# Nanobody variants against glutaconyl-CoA decarboxylase subunit gamma

A histidine in a loop is the only aromatic residue in a patch of strands and loops that mixes aliphatic, polar and charged side chains. This patch belongs to the target, glutaconyl-CoA decarboxylase subunit gamma from Marinilabiliaceae. The binder is a nanobody of 115 residues. All structures and binding outcomes here come from computation, and none is measured.

Target sequence: MKLIHHTKNYTLSGDKKVNIQVRDNKLHKINNRRTTIDIEDIENDEFLIKINGKSHVGEVLDLKQNEVSVVINGNTYHFTVDTELASKRKEKLAKNSGKKIAKINAPLPGEIVAVLMSEGQEVHKGEPVLILEAMKMQNEIVSPVNGIIKSIQVKAEDTVMKDQMLFDVDPEK

Starting design: QLQLVESGGGLVQAGGSMRLSCAASRNISELVVGWHRQAPGKQRELVAKIWKQVTWYADSVKGRFTISRDNTKNTVYLQMNSLKVEDTAVYYCAAVGIGSPNPYWGQGTQVTVSS

Co-folded model of the target and the binder:
Amino acid sequence: MKLIHHTKNYTLSGDKKVNIQVRDNKLHKINNRRTTIDIEDIENDEFLIKINGKSHVGEVLDLKQNEVSVVINGNTYHFTVDTELASKRKEKLAKNSGKKIAKINAPLPGEIVAVLMSEGQEVHKGEPVLILEAMKMQNEIVSPVNGIIKSIQVKAEDTVMKDQMLFDVDPEK
Amino acid sequence: QLQLVESGGGLVQAGGSMRLSCAASRNISELVVGWHRQAPGKQRELVAKIWKQVTWYADSVKGRFTISRDNTKNTVYLQMNSLKVEDTAVYYCAAVGIGSPNPYWGQGTQVTVSS
């Protein structure tokens, strides 16, 4: 009897572009190299990553179709995950589109601890713009793009709901 | 008025390490503090910043530079490892109040990385 392996190739796009292969719902290769990274789901959107014999606990902040935000050791990471075909389609569509204002919404209900930037200020991709306390943890809310802070809709001590708009960034300088 | 004084710069060989210090004249524990650099003929660029324990690094230095603070000394540090010739620049410390557009700047300290 011959076993059928379900293998899928994905492209992760964030600060760097990384190709991964998943086999039978497990991470198999990163950039065509076999990997020893193990990932285990825990509870409440938490996960465990084992790298080089060391374990790290992370939390999924946002998971919408192909966009993922996670927190590991107080650092927030943002990625898009695409199949190889979808990645090629996305590149073609991006050539035909103008730049759009990036709107950043609250991933969780909580309280604004601090707003670290001002309207009109230049911001870099991944740079923290504000700190949101949710579920007793402080979360960095970062800009997904380089650009100029167009508006900030909140101030320190404000309570926000999930999906409430926090700020937007104009990617045109 | 807040004064910032950078120190620790100098000449270092490529692959070497250096630590910069930014000493403040008063408590900066609630401020956003950043290190910027300006290479000859280039615009000043943000290299790293810190607010309490929240940090950010430019891609060009991520994994090599570490920003930290010692609130008992009103000092912010930039540990620079695996230095490259392209890290050669004047390094400036800047501090700004949350929500304020007007940072306070130090005088700068020269870092020169030789091959």

Residues are numbered sequentially along each chain, not by an antibody scheme.

## Trial 1: p.Val32Tyr

If the starting binder is edited by p.Val32Tyr in CDR1, it is predicted to bind the target less strongly. The swap replaces a small branched side chain with a large aromatic one. Neither version is placed reliably on the target, so contacts cannot explain the loss. Val32 stays.

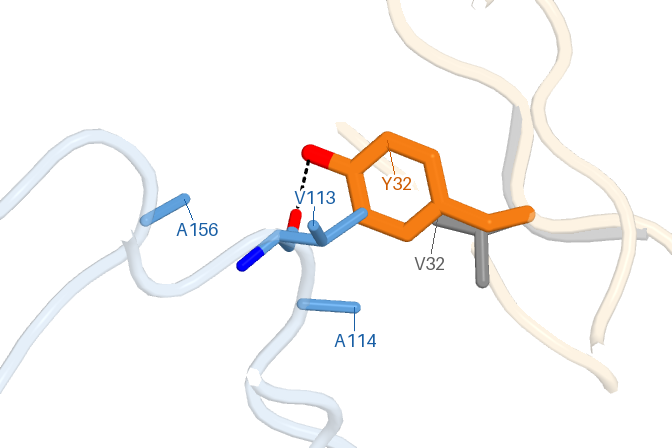
The p.Val32Tyr swap near target Val113, Ala114 and Ala156, with the old binder laid onto the new pose, the old side chain gray, the new one orange and target residues blue. These views use one predicted model apiece and draw its polar contacts as dashes; the description keeps to bonds found in a majority of the models.

## Trial 2: p.Trp56Ala

The model suggests that p.Trp56Ala in CDR2 leaves affinity lower than before. Alanine strips the side chain down to a methyl group. Losing that much nonpolar surface may be the cost, but the binding geometry is uncertain both before and after. The starting design remains the best design so far.

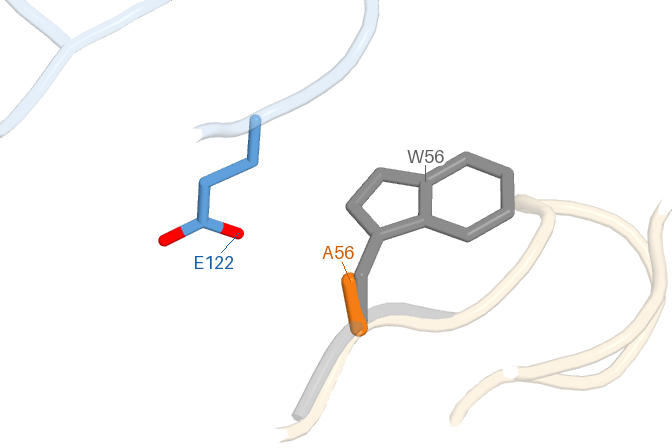
The p.Trp56Ala swap near target Glu122, with the old binder laid onto the new pose.

## Trial 3: p.Trp56Phe

With p.Trp56Phe, the modelled association with the target seems to improve. The binder now takes a defined position, with Phe56 lying against target His124, Gly126, Glu127 and Pro128. A single flat ring plausibly fits this loop better than the broader indole of tryptophan does. Phe56 is carried forward.

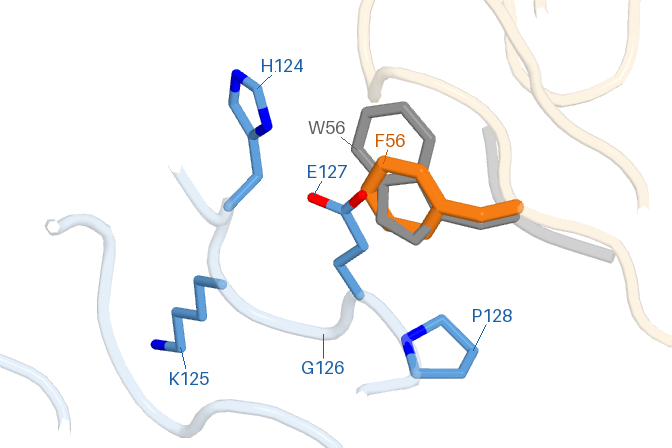
The p.Trp56Phe swap beside the target loop from His124 to Pro128.

## Trial 4: p.Val54Tyr

Against the best design so far, the p.Val54Tyr variant loses on predicted affinity. In CDR2, Val54 nestles against target Pro128, Ile131 and Glu140, whereas the tyrosine variant has no dependable placement. This spot between loop and strands probably accommodates a compact side chain more easily than a long ring. Val54 is kept.

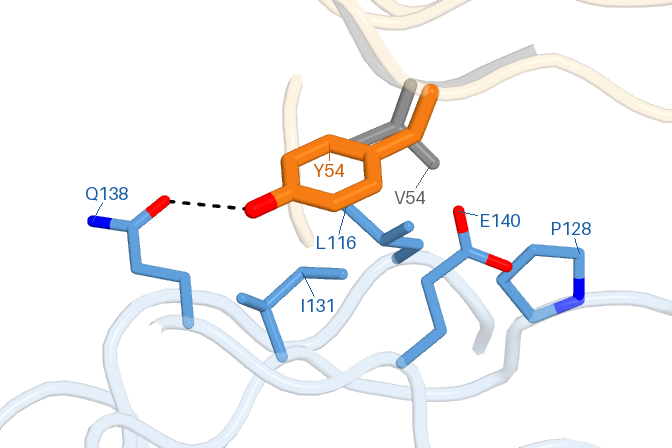
The p.Val54Tyr swap among target Leu116, Pro128, Ile131, Gln138 and Glu140.

## Trial 5: p.Ile98Tyr

If the binder is edited by p.Ile98Tyr in CDR3, it is expected to bind far less strongly. Ile98 only grazes target Ala114, Val115 and Leu116, yet with tyrosine the model cannot settle on a complex. Light contact need not mean spare room: the ring may crowd the target or reshape CDR3. The swap is dropped.

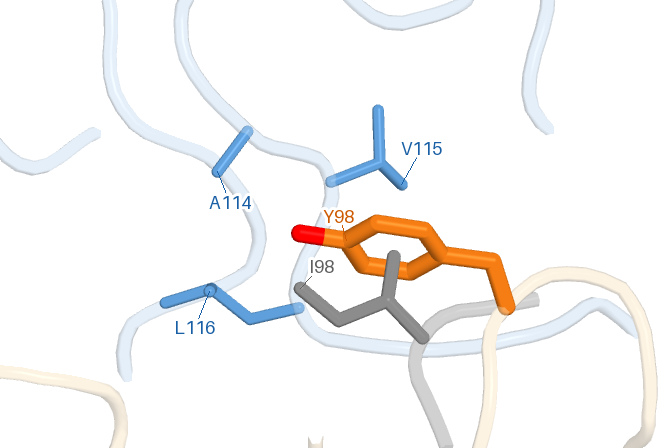
The p.Ile98Tyr swap next to target Ala114, Val115 and Leu116.

## Trial 6: p.Trp51Lys

The model suggests that p.Trp51Lys in CDR2 leaves affinity much lower than before. Trp51 covers target Ala114 and Leu116, and the lysine variant lacks a well-defined binding mode. A flexible, charged chain is likely a poor substitute for a broad ring over these nonpolar residues. Trp51 stays.

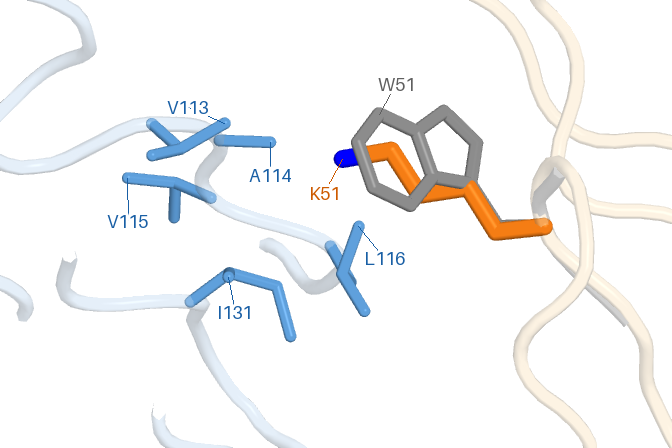
The p.Trp51Lys variant laid onto the earlier pose, with target Val113 to Leu116 and Ile131.

## Trial 7: p.Lys49Glu

With p.Lys49Glu in CDR2, the computed association seems to deteriorate sharply. Lys49 rests against target Glu127 and forms a salt bridge with it. After the swap, the binder's position is uncertain. Reversing the charge would both remove that attraction and bring two carboxylates together, which could explain the size of the loss. Lys49 is retained.

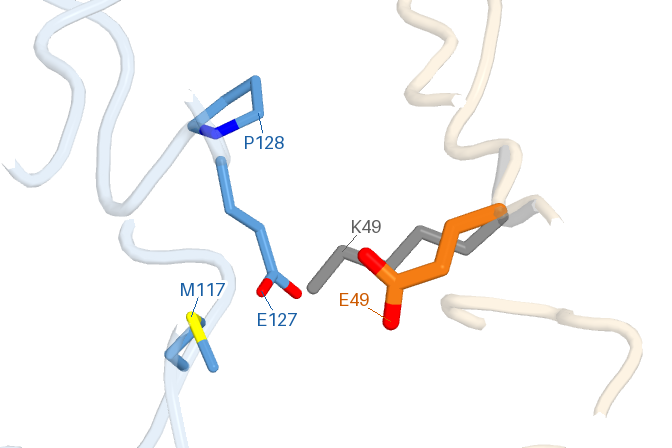
The p.Lys49Glu variant laid onto the earlier pose, with target Met117, Glu127 and Pro128.

## Trial 8: p.Phe56Tyr

Against the best design so far, the p.Phe56Tyr variant loses on modelled affinity. The fit of Phe56 along target His124, Gly126, Glu127 and Pro128 gives way to an unreliable placement. Tyrosine adds only a hydroxyl, so the ring tip may lack room or a suitable hydrogen-bond partner. Phe56 stays.

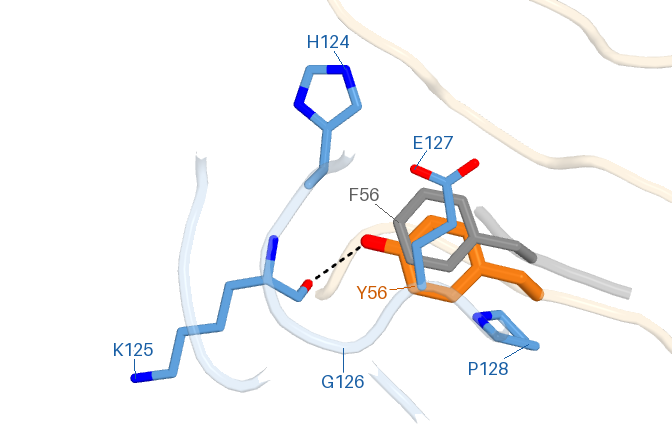
The p.Phe56Tyr swap beside target residues His124 to Pro128.

## Trial 9: p.Lys49Tyr

If the binder carries p.Lys49Tyr, it is predicted to bind much less strongly. Neutral tyrosine cannot reproduce the salt bridge to target Glu127, and no trustworthy arrangement emerges. A large loss therefore does not require charge reversal. Here a missing charge may be compounded by a bulky, rigid ring. The swap is set aside.

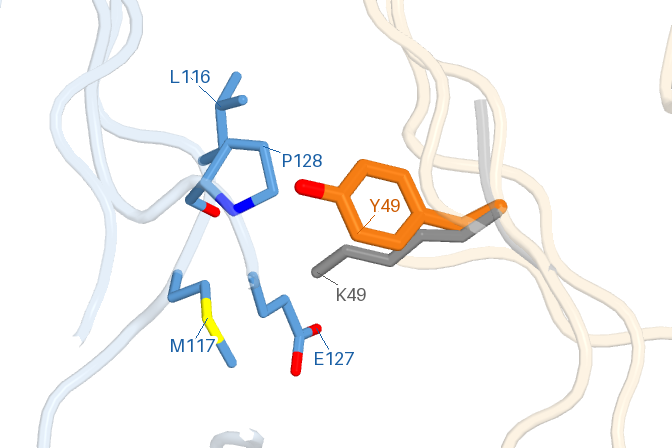
The p.Lys49Tyr variant laid onto the earlier pose, with target Leu116, Met117, Glu127 and Pro128.

## Trial 10: p.Phe56Lys

The model suggests that p.Phe56Lys leaves affinity far lower than before. Target Glu127 is among the residues Phe56 touches, so a lysine could in principle find a charged partner, but the variant is not docked with any certainty. The loop appears to need a ring against it more than another positive charge. Phe56 is kept.

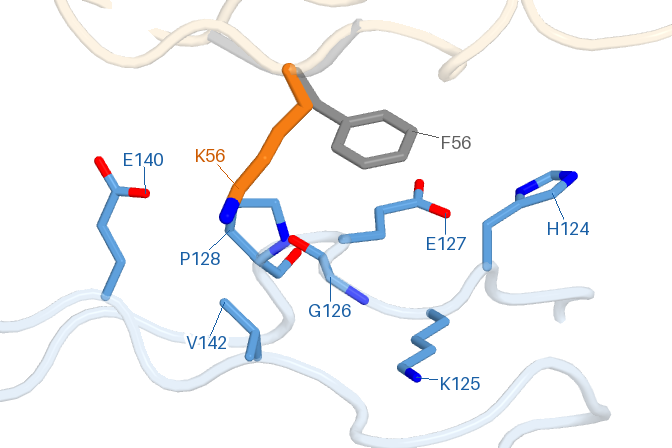
The p.Phe56Lys variant laid onto the earlier pose, with target His124 to Pro128, Glu140 and Val142.

## Trial 11: p.Lys49Ser

With p.Lys49Ser, the predicted association seems to deteriorate. Short, uncharged serine cannot form the salt bridge with target Glu127, and the complex becomes poorly defined. The loss is smaller than with glutamate or tyrosine, perhaps because serine adds neither repulsion nor bulk. Lys49 remains.

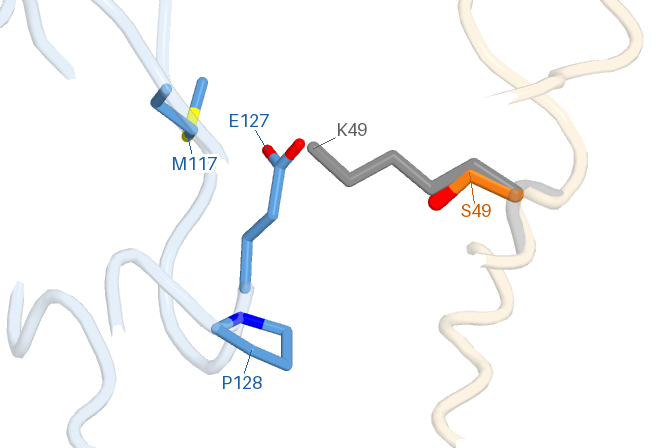
The p.Lys49Ser variant laid onto the earlier pose, with target Met117, Glu127 and Pro128.

## Trial 12: p.Phe56Asn

Against the best design so far, the p.Phe56Asn variant loses heavily on computed affinity. The ring that spans the target loop from His124 to Pro128 becomes a small polar amide, and the binder has no clear seat. Asparagine probably covers too little surface and is costly to withdraw from water. The swap is dropped.

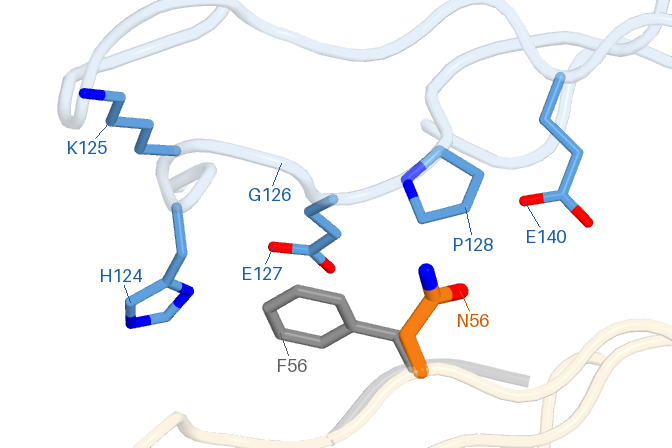
The p.Phe56Asn variant laid onto the earlier pose, with target His124 to Pro128 and Glu140.

## Trial 13: p.Trp51Val

If the binder is edited by p.Trp51Val, it is expected to bind far less strongly. No reliable interface replaces the one in which Trp51 meets target Ala114 and Leu116. Valine is nonpolar yet fares badly, as lysine does, suggesting that the reach and breadth of the indole matter. Trp51 is retained.

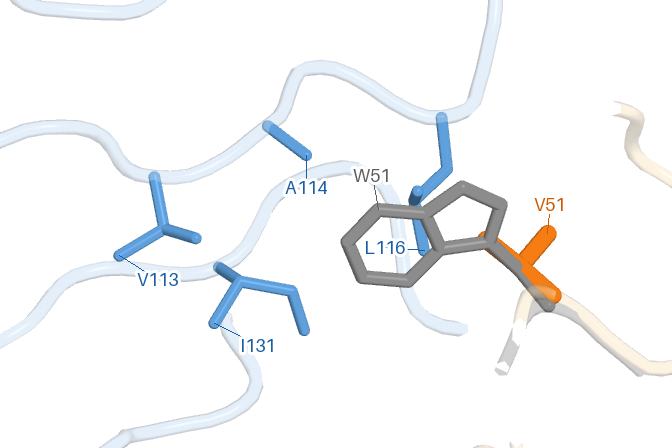
The p.Trp51Val variant laid onto the earlier pose, with target Val113, Ala114, Leu116 and Ile131.

## Trial 14: p.Phe56Leu

The model suggests that p.Phe56Leu leaves affinity much lower than before. Leucine keeps the position hydrophobic, but the defined fit against target His124, Gly126, Glu127 and Pro128 disappears. Since tyrosine costs less than leucine, lysine or asparagine, a flat aromatic face seems to count for more than hydrophobicity alone. Phe56 stays.

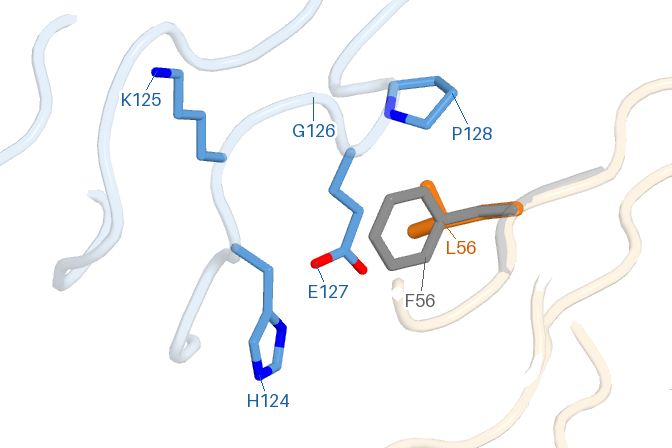
The p.Phe56Leu variant laid onto the earlier pose, with target His124 to Pro128.

## Trial 15: p.Val96Ser

With p.Val96Ser in CDR3, the modelled association seems to improve. Neither valine nor serine touches the target consistently, and elsewhere binder Lys49 loses its close packing against target Glu127. The contacts do not explain the gain, though a smaller, polar residue might change how CDR3 sits. Ser96 joins Phe56 in the best design so far.

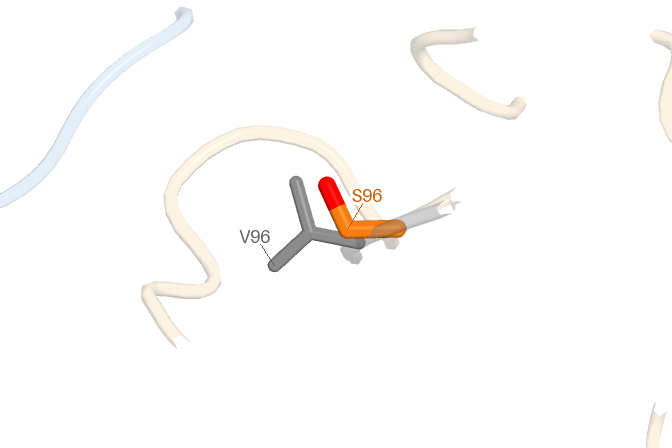
The p.Val96Ser swap, with no target residue close enough to be drawn.

## Trial 16: p.Gly99Leu

Against the best design so far, the p.Gly99Leu variant loses by a wide margin on predicted affinity. In CDR3, the backbone of Gly99 hydrogen-bonds to the backbone of target Leu116 and also to target Ser118. With leucine, the binding mode is unresolved. Having no side chain, glycine probably permits a close approach or a backbone shape that leucine prevents. Gly99 is kept.

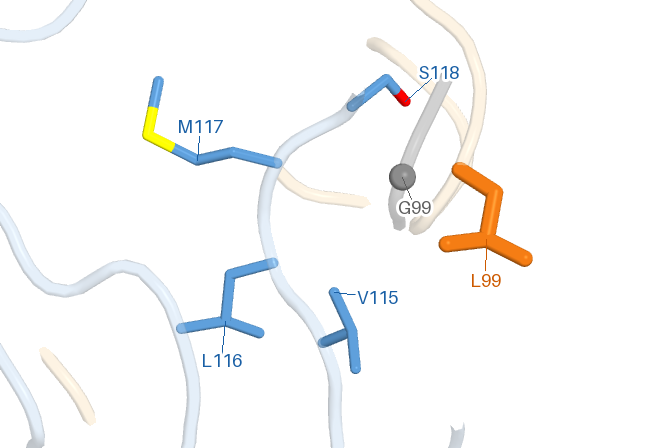
The p.Gly99Leu swap beside target Val115, Leu116, Met117 and Ser118.

## Trial 17: p.Ile98Pro

If the binder is edited by p.Ile98Pro, it is predicted to bind more strongly. In the Ser96 background, Ile98 sits against target Leu116, and proline keeps that partner, so the contact alone does not explain the gain. Unlike tyrosine, proline is compact and restricts the backbone, which may hold neighbouring Gly99 in a shape suited to hydrogen bonding. Pro98 is carried forward.

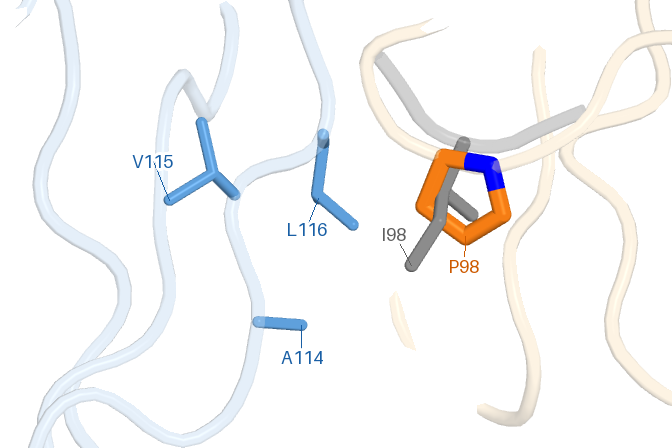
The p.Ile98Pro swap next to target Ala114, Val115 and Leu116.

## The resulting design

The best design overall combines p.Trp56Phe, p.Val96Ser and p.Ile98Pro. It ranks far above the starting design in predicted binding, and confidence in its modelled interface is moderate.

Final sequence: QLQLVESGGGLVQAGGSMRLSCAASRNISELVVGWHRQAPGKQRELVAKIWKQVTFYADSVKGRFTISRDNTKNTVYLQMNSLKVEDTAVYYCAASGPGSPNPYWGQGTQVTVSS

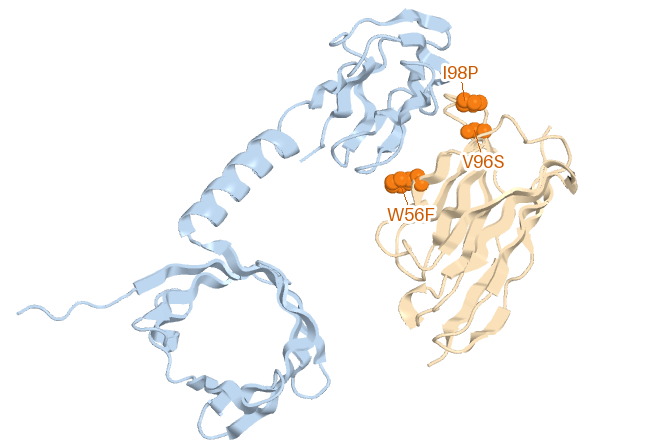
The whole final complex, with the target pale blue, the binder pale orange and the side chains that differ from the start shown as orange spheres.

## What this target wants from a binder

In CDR2, the predictions favor a plain aromatic ring at position 56, where phenylalanine lies along target His124, Gly126, Glu127 and Pro128. They also favor a positive Lys49 paired with target Glu127, a broad Trp51 over target Ala114, Leu116 and Ile131, and a compact Val54 against target Pro128, Ile131 and Glu140. Framework Leu46 contacts target His124, although no swap tests it.

In CDR3, they favor Pro98 against target Leu116, followed by Gly99, whose backbone hydrogen-bonds to the backbones of target Val115 and Leu116 in the final model. Serine is preferred to valine at binder position 96, despite making no lasting contact.

The predictions argue against removing or reversing the charge at binder position 49, giving up the large ring at 51, and adding bulk at 54, 98 or 99. Tyrosine at 32 is also disfavored, though it is tried only in the starting design. At 56, even tryptophan and tyrosine rank below phenylalanine, and the non-aromatic side chains tried are best avoided.